Designing a nanobody against an AbrB/MazE/SpoVT family protein

A site that mixes aromatic rings, acidic side chains and exposed backbone poses a chemical problem: a binder must cover the greasy parts without leaving polar groups buried and unpaired. Here that site belongs to an AbrB/MazE/SpoVT family DNA-binding domain-containing protein from the Bacteroidota/Chlorobiota group. All structures and binding effects below are computed, and none has been measured.

Target sequence: MATRKRKGMWIKNSSTKPVAIEMATRKVSLSPGQKLLISAEEVRDTTLRANLQVRAISIVRPSSDEEEEALQRYLAGDGPEVAAPEEDVPDPEEL

Starting nanobody: EVQLVESGGGVVQPGGSLRLSCAASGFTFSDYDMYWYRQAAGIERELIAAITSDGGTNYVDSVKGRFTISRDNSENTMYLQMNSLRAEDTGLYYCARGIPVERDGVLVPVILSWGQGTLVTVSS

Modelled complex:
């Protein structure tokens, strides 16, 4: 039986301008049309919710448990993948 | 169970071409950004190309103009067309499924799943 826990969510910048959201956990920036994963903890963030309320960003879908776990590992700095670099991956501008 | 299976690797001369495939299963392929990484002997695995769920593409400078990433969501398959191959392109090429996460103003792919790799050898 699945429990009803607060889930993270995918958000999208649904406006025509860059949107910056300074959450208590981190600062994020989205270009128009860009999607970003928001953790289950961050869903309650008052700044994030203000941007949802004014439709600067929109919800795409809830995250999966796998996505939430991966995000939490990355944000905690705990990602022991042989195969995945957890540090600054090049390509913020082009990838 | 999530599976990513690379194929198409082989031995090729400099200037040659190869086309890699990554067959995906166990997840909704069209929901995810997909990536190609490569690893040369004695070097850390490096990201070389990315394709978003909507089909947007990005490449590192060393492969721009030579490599083309693509996807076919109806076939759950990602491809890497590699042209004008060089000796420094030799390595294991990995398919990866991931999500973009922002850190310090930089979008970073966080990898959820890896393939086993396909070997590309460019002999000079």
């Amino acid at each position: 039986m699945a429990t009803r826990k607060r889930k993270g969510m995918w958000i999208k910048n649904s406006s025509t301008k860059p949107v910056a959201i300074e959450m208590a956990t981190r600062k994020v920036s989205l270009s128009p049309g860009q999607k970003l994963l928001i953790s289950a903890e961050e869903v309650r963030d008052t700044t994030l919710r203000a941007n949802l309320q004014v439709r600067a960003i929109s919800i795409v879908r809830p995250s999966s448990d796998e996505e939430e776990e991966a995000l939490q590992r990355y944000l905690a700095g705990d990602g022991p993948e042989v195969a995945a670099p957890e540090e600054d991956v090049p390509d913020p501008e082009e990838l | 169970e999530v599976q990513l299976v690379e194929s198409g690797g082989g031995v090729v001369q400099p200037g040659g071409s190869l086309r890699l495939s990554c067959a995906a299963s166990g997840f909704t392929f069209s929901d995810y950004d997909m990536y190609w990484y490569r690893q040369a002997a004695g070097i850390e695995r490096e990201l070389i190309a990315a394709i978003t769920s909507d089909g947007g593409t990005n490449y590192v400078d060393s492969v721009k103009g030579r490599f083309t990433i693509s996807r076919d969501n109806s076939e759950n398959t990602m491809y890497l067309q590699m042209n004008s191959l060089r000796a420094e392109d030799t390595g294991l090429y990995y398919c990866a499924r991931g999500i973009p996460v922002e850190r310090d103003g930089v979008l970073v792919p966080v990898i959820l799943s890896w393939g086993q790799g396909t070997l590309v050898t460019v002999s000079s």

Numbering runs sequentially along each chain, without an antibody scheme. Mutations are always in the nanobody. Each variant is built on and compared with the baseline, the best design so far.

Q: What does N58F/R103L/V108F do? Binder N58 hydrogen-bonds to the backbone of target L95, while R103 and V108 in CDR3 rest against target Y74.

A: Predicted binding is weaker. No reliable pose emerges, so the contacts cannot show which mutation is responsible.

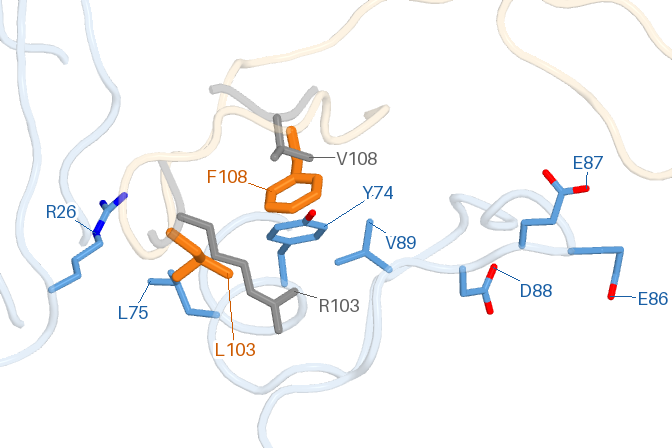
R103L/V108F near target R26, Y74 and L75, with old side chains gray, new ones orange and target residues blue. Here and below, any dashes link polar atoms that lie close in one sampled model; the discussion ignores those that don't recur across predictions.

Q: How does P100Y/L112I/S113K fare? In CDR3, P100 lies against target W10, L112 contacts target E66, and S113 grazes that same glutamate.

A: It is predicted to be damaging, and the docking is uncertain. Losing proline's rigidity may unsettle the loop, though that mutation is not tested alone.

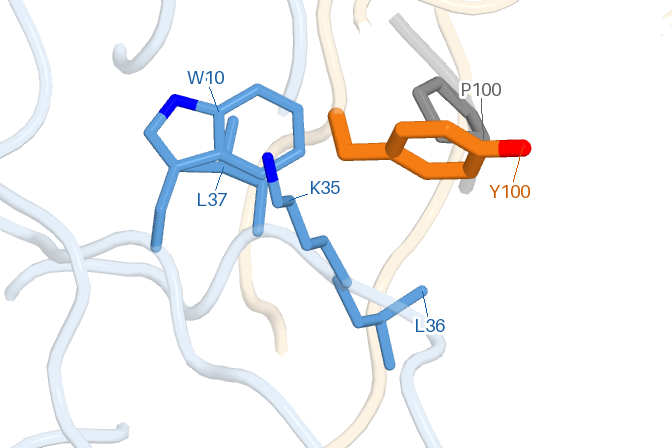
P100Y laid onto the baseline pose, beside target W10, K35, L36 and L37.

Q: What about N58L/I99F/L112Y? N58 in CDR2 meets target L95, while I99 and L112 in CDR3 touch target W10 and E66, respectively.

A: The combination is computed to be unfavorable. Two new rings might crowd the interface, but without a dependable pose this is conjecture.

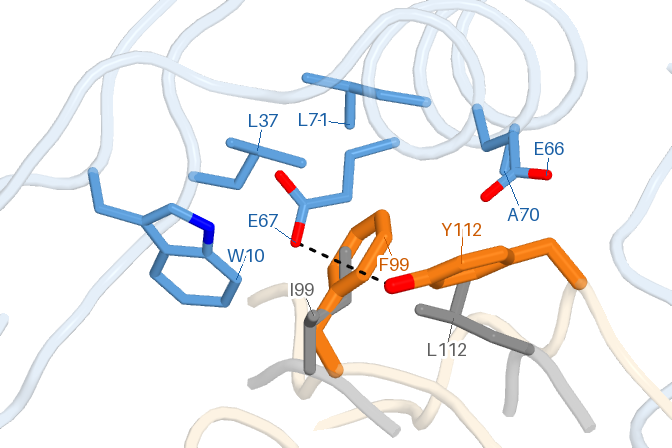
I99F/L112Y among target W10, L37, E66 and E67.

Q: What follows from R103V, at a CDR3 arginine that leans on target Y74?

A: It is predicted to be tolerated, with no gain to carry forward. Valine still touches the tyrosine in a shifted pose, suggesting that the positive charge is dispensable.

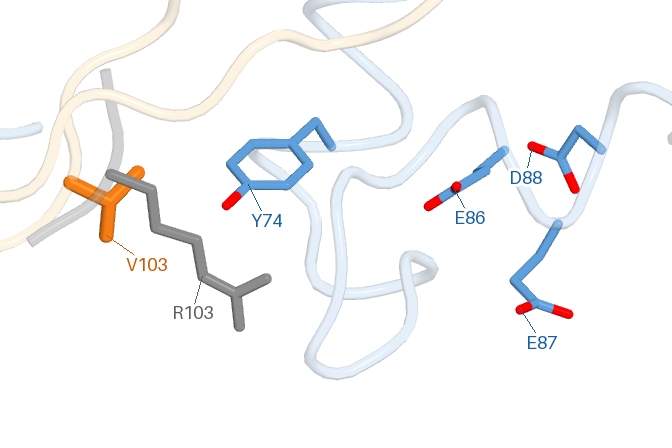
R103V with target Y74, E86, E87 and D88.

Q: How does V101W compare? This CDR3 valine contacts L71 and Y74 on a target helix.

A: Predicted binding is about the same. Tryptophan keeps both partners and adds target R26, L37 and L75, while binder I99 and L112 shift against target E67. The position evidently has room, but the wider contact brings no clear benefit.

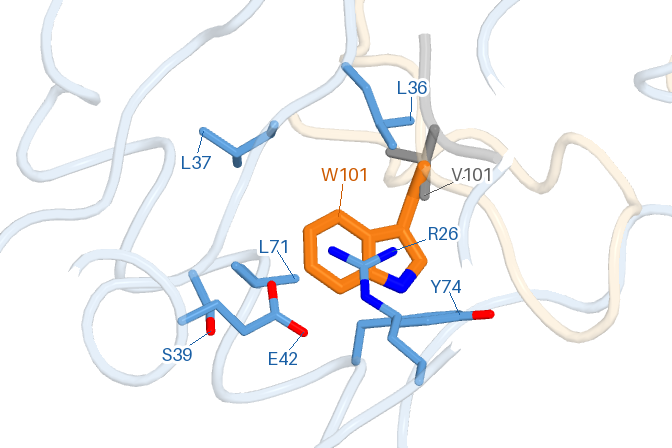
V101W amid target R26, L37, L71 and Y74.

Q: What happens with E102Y/R103N/V108I in CDR3? E102 touches target V28 and S29, hydrogen-bonding to the latter's backbone, and the other two contact target Y74.

A: The set is computed to be neutral. In a shifted pose, Y102 keeps the old contacts, reaches target L36 and hydrogen-bonds to target Q34. I108 stays on target Y74, which N103 only brushes, so gains and losses may cancel.

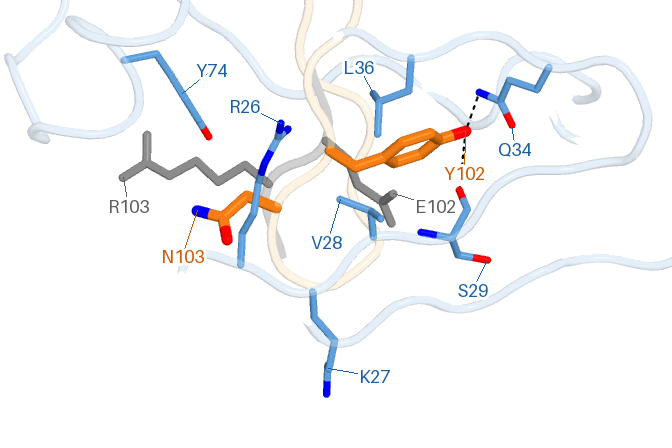
E102Y/R103N beside target V28, S29, Q34, L36 and Y74.

Q: And V101Q, which puts an amide where valine meets target L71 and Y74?

A: This is predicted to be tolerated, and the baseline stands. Glutamine keeps target Y74 and hydrogen-bonds to target R26 and the L37 backbone. These bonds, with new packing by binder I99 and L112, may offset the lost contact with target L71.

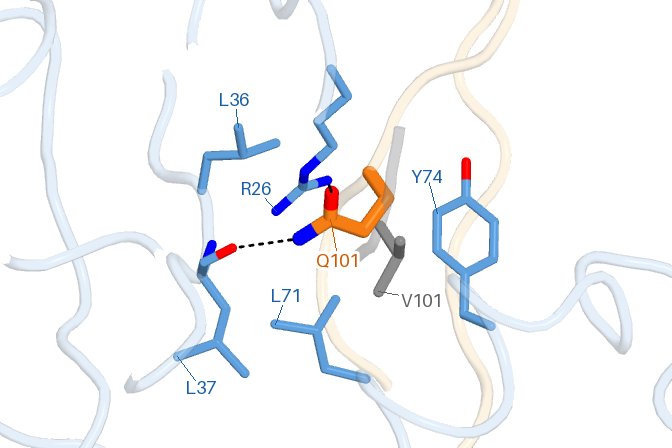
V101Q with target R26, L37, L71 and Y74.

Q: What comes of R97K/P100F/E102F? In CDR3, R97 forms a salt bridge with target E66, P100 touches target W10, and E102 bonds to the target S29 backbone.

A: Predicted binding weakens, and no trustworthy pose is found. Altering a salt bridge, a rigid residue and a polar contact together may be too disruptive.

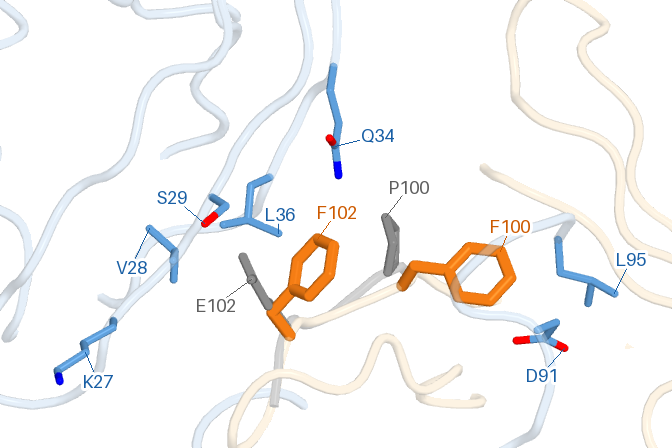
P100F/E102F laid onto the baseline pose, near target V28, S29, Q34 and L36.

Q: What is the effect of A50G, at a CDR2 position with no consistent target contact?

A: Predicted binding hardly changes. The pose moves, but glycine also lacks a steady partner, so the methyl group seems to matter little here.

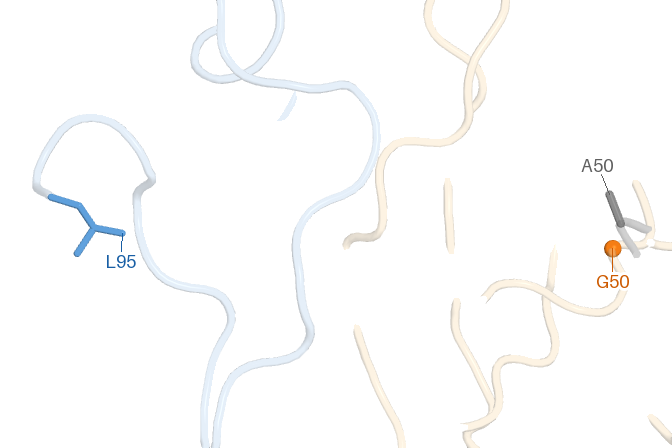
A50G with target L95.

Q: How does Y32N/P100W/S113K turn out? Y32 in CDR1 touches and hydrogen-bonds to target E67, while binder P100 sits on target W10 and S113 skims target E66.

A: It is computed to be unfavorable, with no well-defined complex. Asparagine may fall short of the glutamate, or tryptophan may distort CDR3.

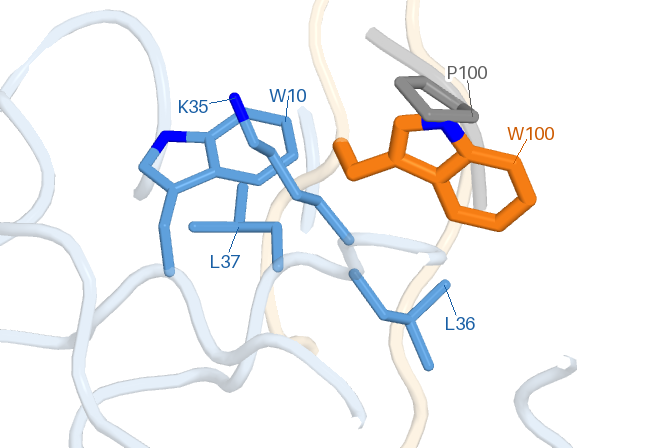
P100W laid onto the baseline pose, by target W10, K35, L36 and L37.

Q: What of Y32L/S53K/V101Q? Y32 bonds to target E67, S53 in CDR2 grazes target K35, and V101 contacts target L71 and Y74.

A: The variant is predicted to be damaging and cannot be placed reliably. Since V101Q alone is tolerated, suspicion falls on the lost tyrosine or on setting one lysine near another.

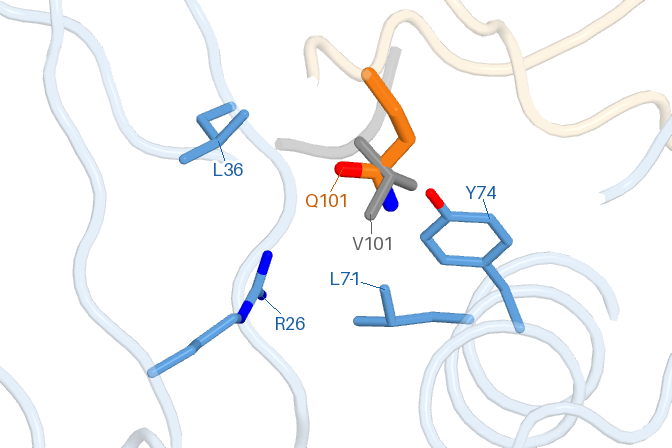
V101Q laid onto the baseline pose, near target R26, L36, L71 and Y74.

Q: What does Y59F do? It removes a hydroxyl from a CDR2 residue that has no steady target partner.

A: The computed effect is neutral. The pose shifts, but phenylalanine makes no lasting contact either, which probably explains the indifference.

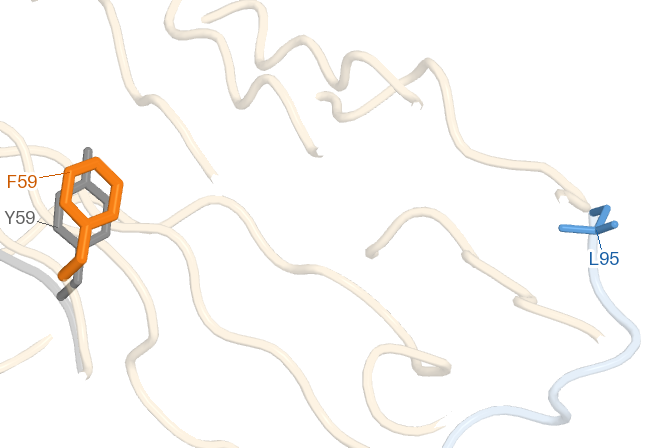
Y59F with target L95.

Q: How does G56S/E102N/P109E fare? G56 in CDR2 and P109 in CDR3 lack stable contacts, while E102 lies against target V28 and S29.

A: Predicted binding is far stronger, and this becomes the baseline. N102 keeps the hydrogen bond to the target S29 backbone, E109 brushes target E81 and V82, and S56 remains unengaged. As the pose shifts, binder D31 gains a salt bridge to target K35, Y32 settles on target W10, and I99 moves from that tryptophan to target L37. Replacing a proline and relocating a negative charge may let CDR3 seat differently, but no single mutation can take the credit.

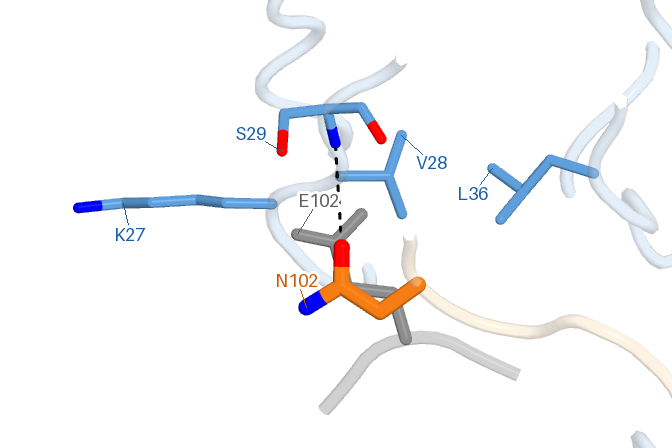
E102N beside target K27, V28, S29 and L36.

Q: What happens with D31W/Y32N/R103L? In CDR1, D31 pairs with target K35 and R61, Y32 bonds to target E67, and both touch target W10. R103 now has no steady contact.

A: Predicted binding is much weaker. W31 rests on target K35 and V60 without the salt bridges, N32 disengages, and binder V110 leaves the target helix. L103 gains a backbone hydrogen bond with target S29 and contacts target L30, Q34 and L36, so the CDR1 losses are the likelier cause.

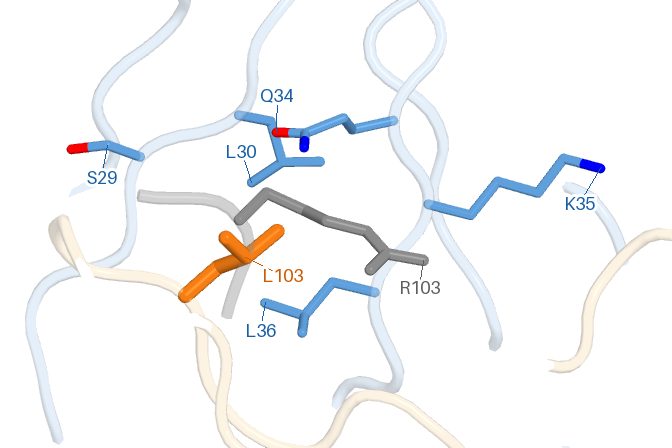
R103L among target S29, L30, Q34 and L36.

Q: What about R103S alone, at that unengaged CDR3 arginine?

A: It is predicted to be advantageous and joins the baseline. Serine pairs backbone to backbone with target S29, and also hydrogen-bonds to that backbone and to target Q34. Binder N102 gains a bond to target R26, Y32 gains one to target R61, and I99 returns to target W10, although the salt bridge from D31 to target K35 is lost. A small hydroxyl side chain probably fits closely against the strand. The neutral results with valine and asparagine come from the starting design, so they are not directly comparable.

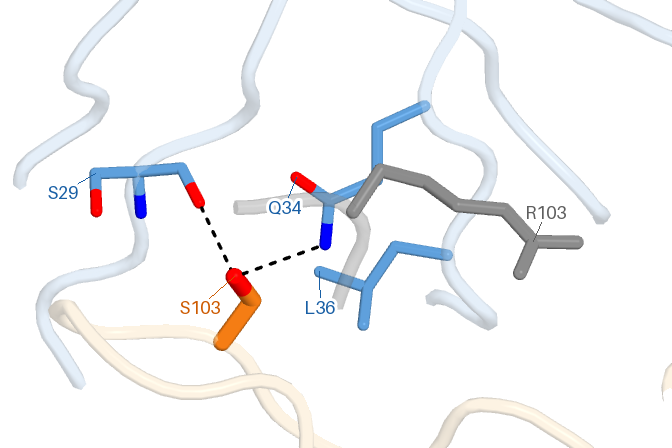
R103S with target S29, Q34 and L36, the old binder laid onto the new pose.

Q: What follows from Y35L, where a CDR1 tyrosine rests on target P85?

A: It is predicted to be tolerated but is not kept. Leucine loses the contact, and binder Y32 loses its bond to target R61. New interactions, including a hydrogen bond from binder S53 to target K35, may compensate.

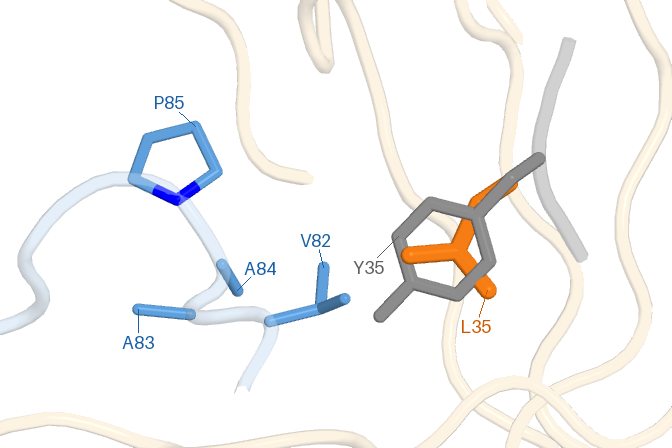
Y35L near target V82, A83, A84 and P85.

Q: How does I99V/L107I/E109L compare? In CDR3, I99 contacts target W10, L37 and E67, L107 touches target A84, and E109 pairs its backbone with that of target V82.

A: It is computed to be strongly unfavorable, leaving no credible pose. Valine may underfill the space at 99, or the other mutations may disturb pairing with the target loop. The effects cannot be separated.

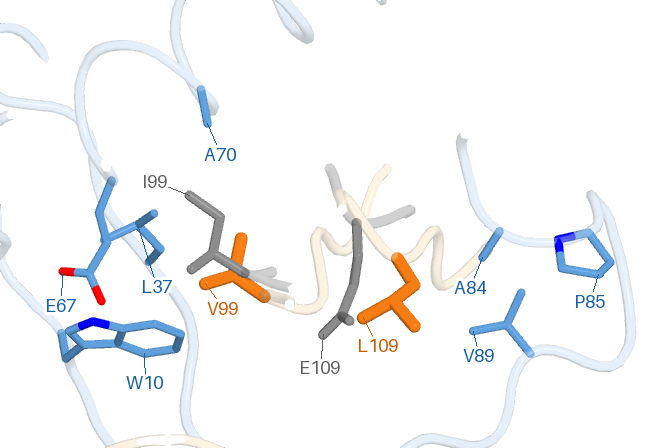
I99V/E109L with target W10, L37, E67, A84 and P85.

The best design overall carries G56S/E102N/R103S/P109E. Its predicted binding is far stronger than that of the start, and its interface is modelled with confidence.

Final nanobody: EVQLVESGGGVVQPGGSLRLSCAASGFTFSDYDMYWYRQAAGIERELIAAITSDGSTNYVDSVKGRFTISRDNSENTMYLQMNSLRAEDTGLYYCARGIPVNSDGVLVEVILSWGQGTLVTVSS

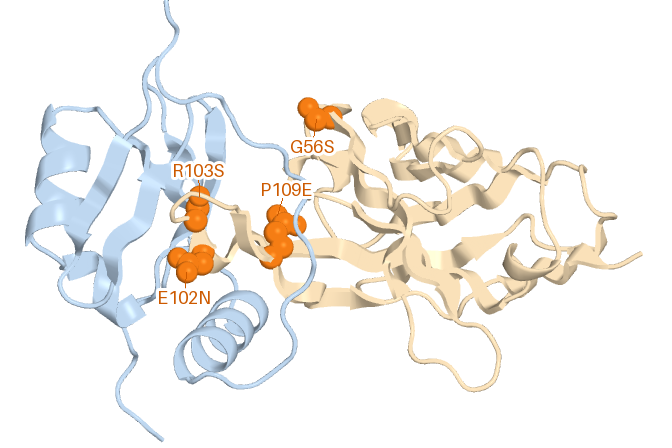
The final complex, with the target pale blue, the binder pale orange and side chains that differ from the start as orange spheres.

The predictions favor a binder whose CDR3 combines hydrophobic packing with backbone hydrogen bonds. Binder I99 and P100 cover target W10 and L37, while V101, V108 and V110 gather around target Y74. Small polar residues suit 102 and 103: asparagine bonds to target R26 and Y74, and serine to target S29 and Q34. Only the serine shows a predicted gain as a single mutation. Binder residues 107 to 111 follow the target loop, with E109 pairing through its backbone to target V82. Charge and polarity complete the interface, with binder R97 on target E66, D31 on target R61, and Y32 on target R61 and E67.

Binder position 101 accepts larger or polar side chains, and 35, 50 and 59 tolerate the mutations tried, all without predicted benefit. The predictions disfavor every variant that replaces D31, Y32, N58, R97, I99 or P100. Those mutations always come in combinations, so individual blame is uncertain, but the results favor keeping these residues and avoiding extra aromatic bulk around target W10.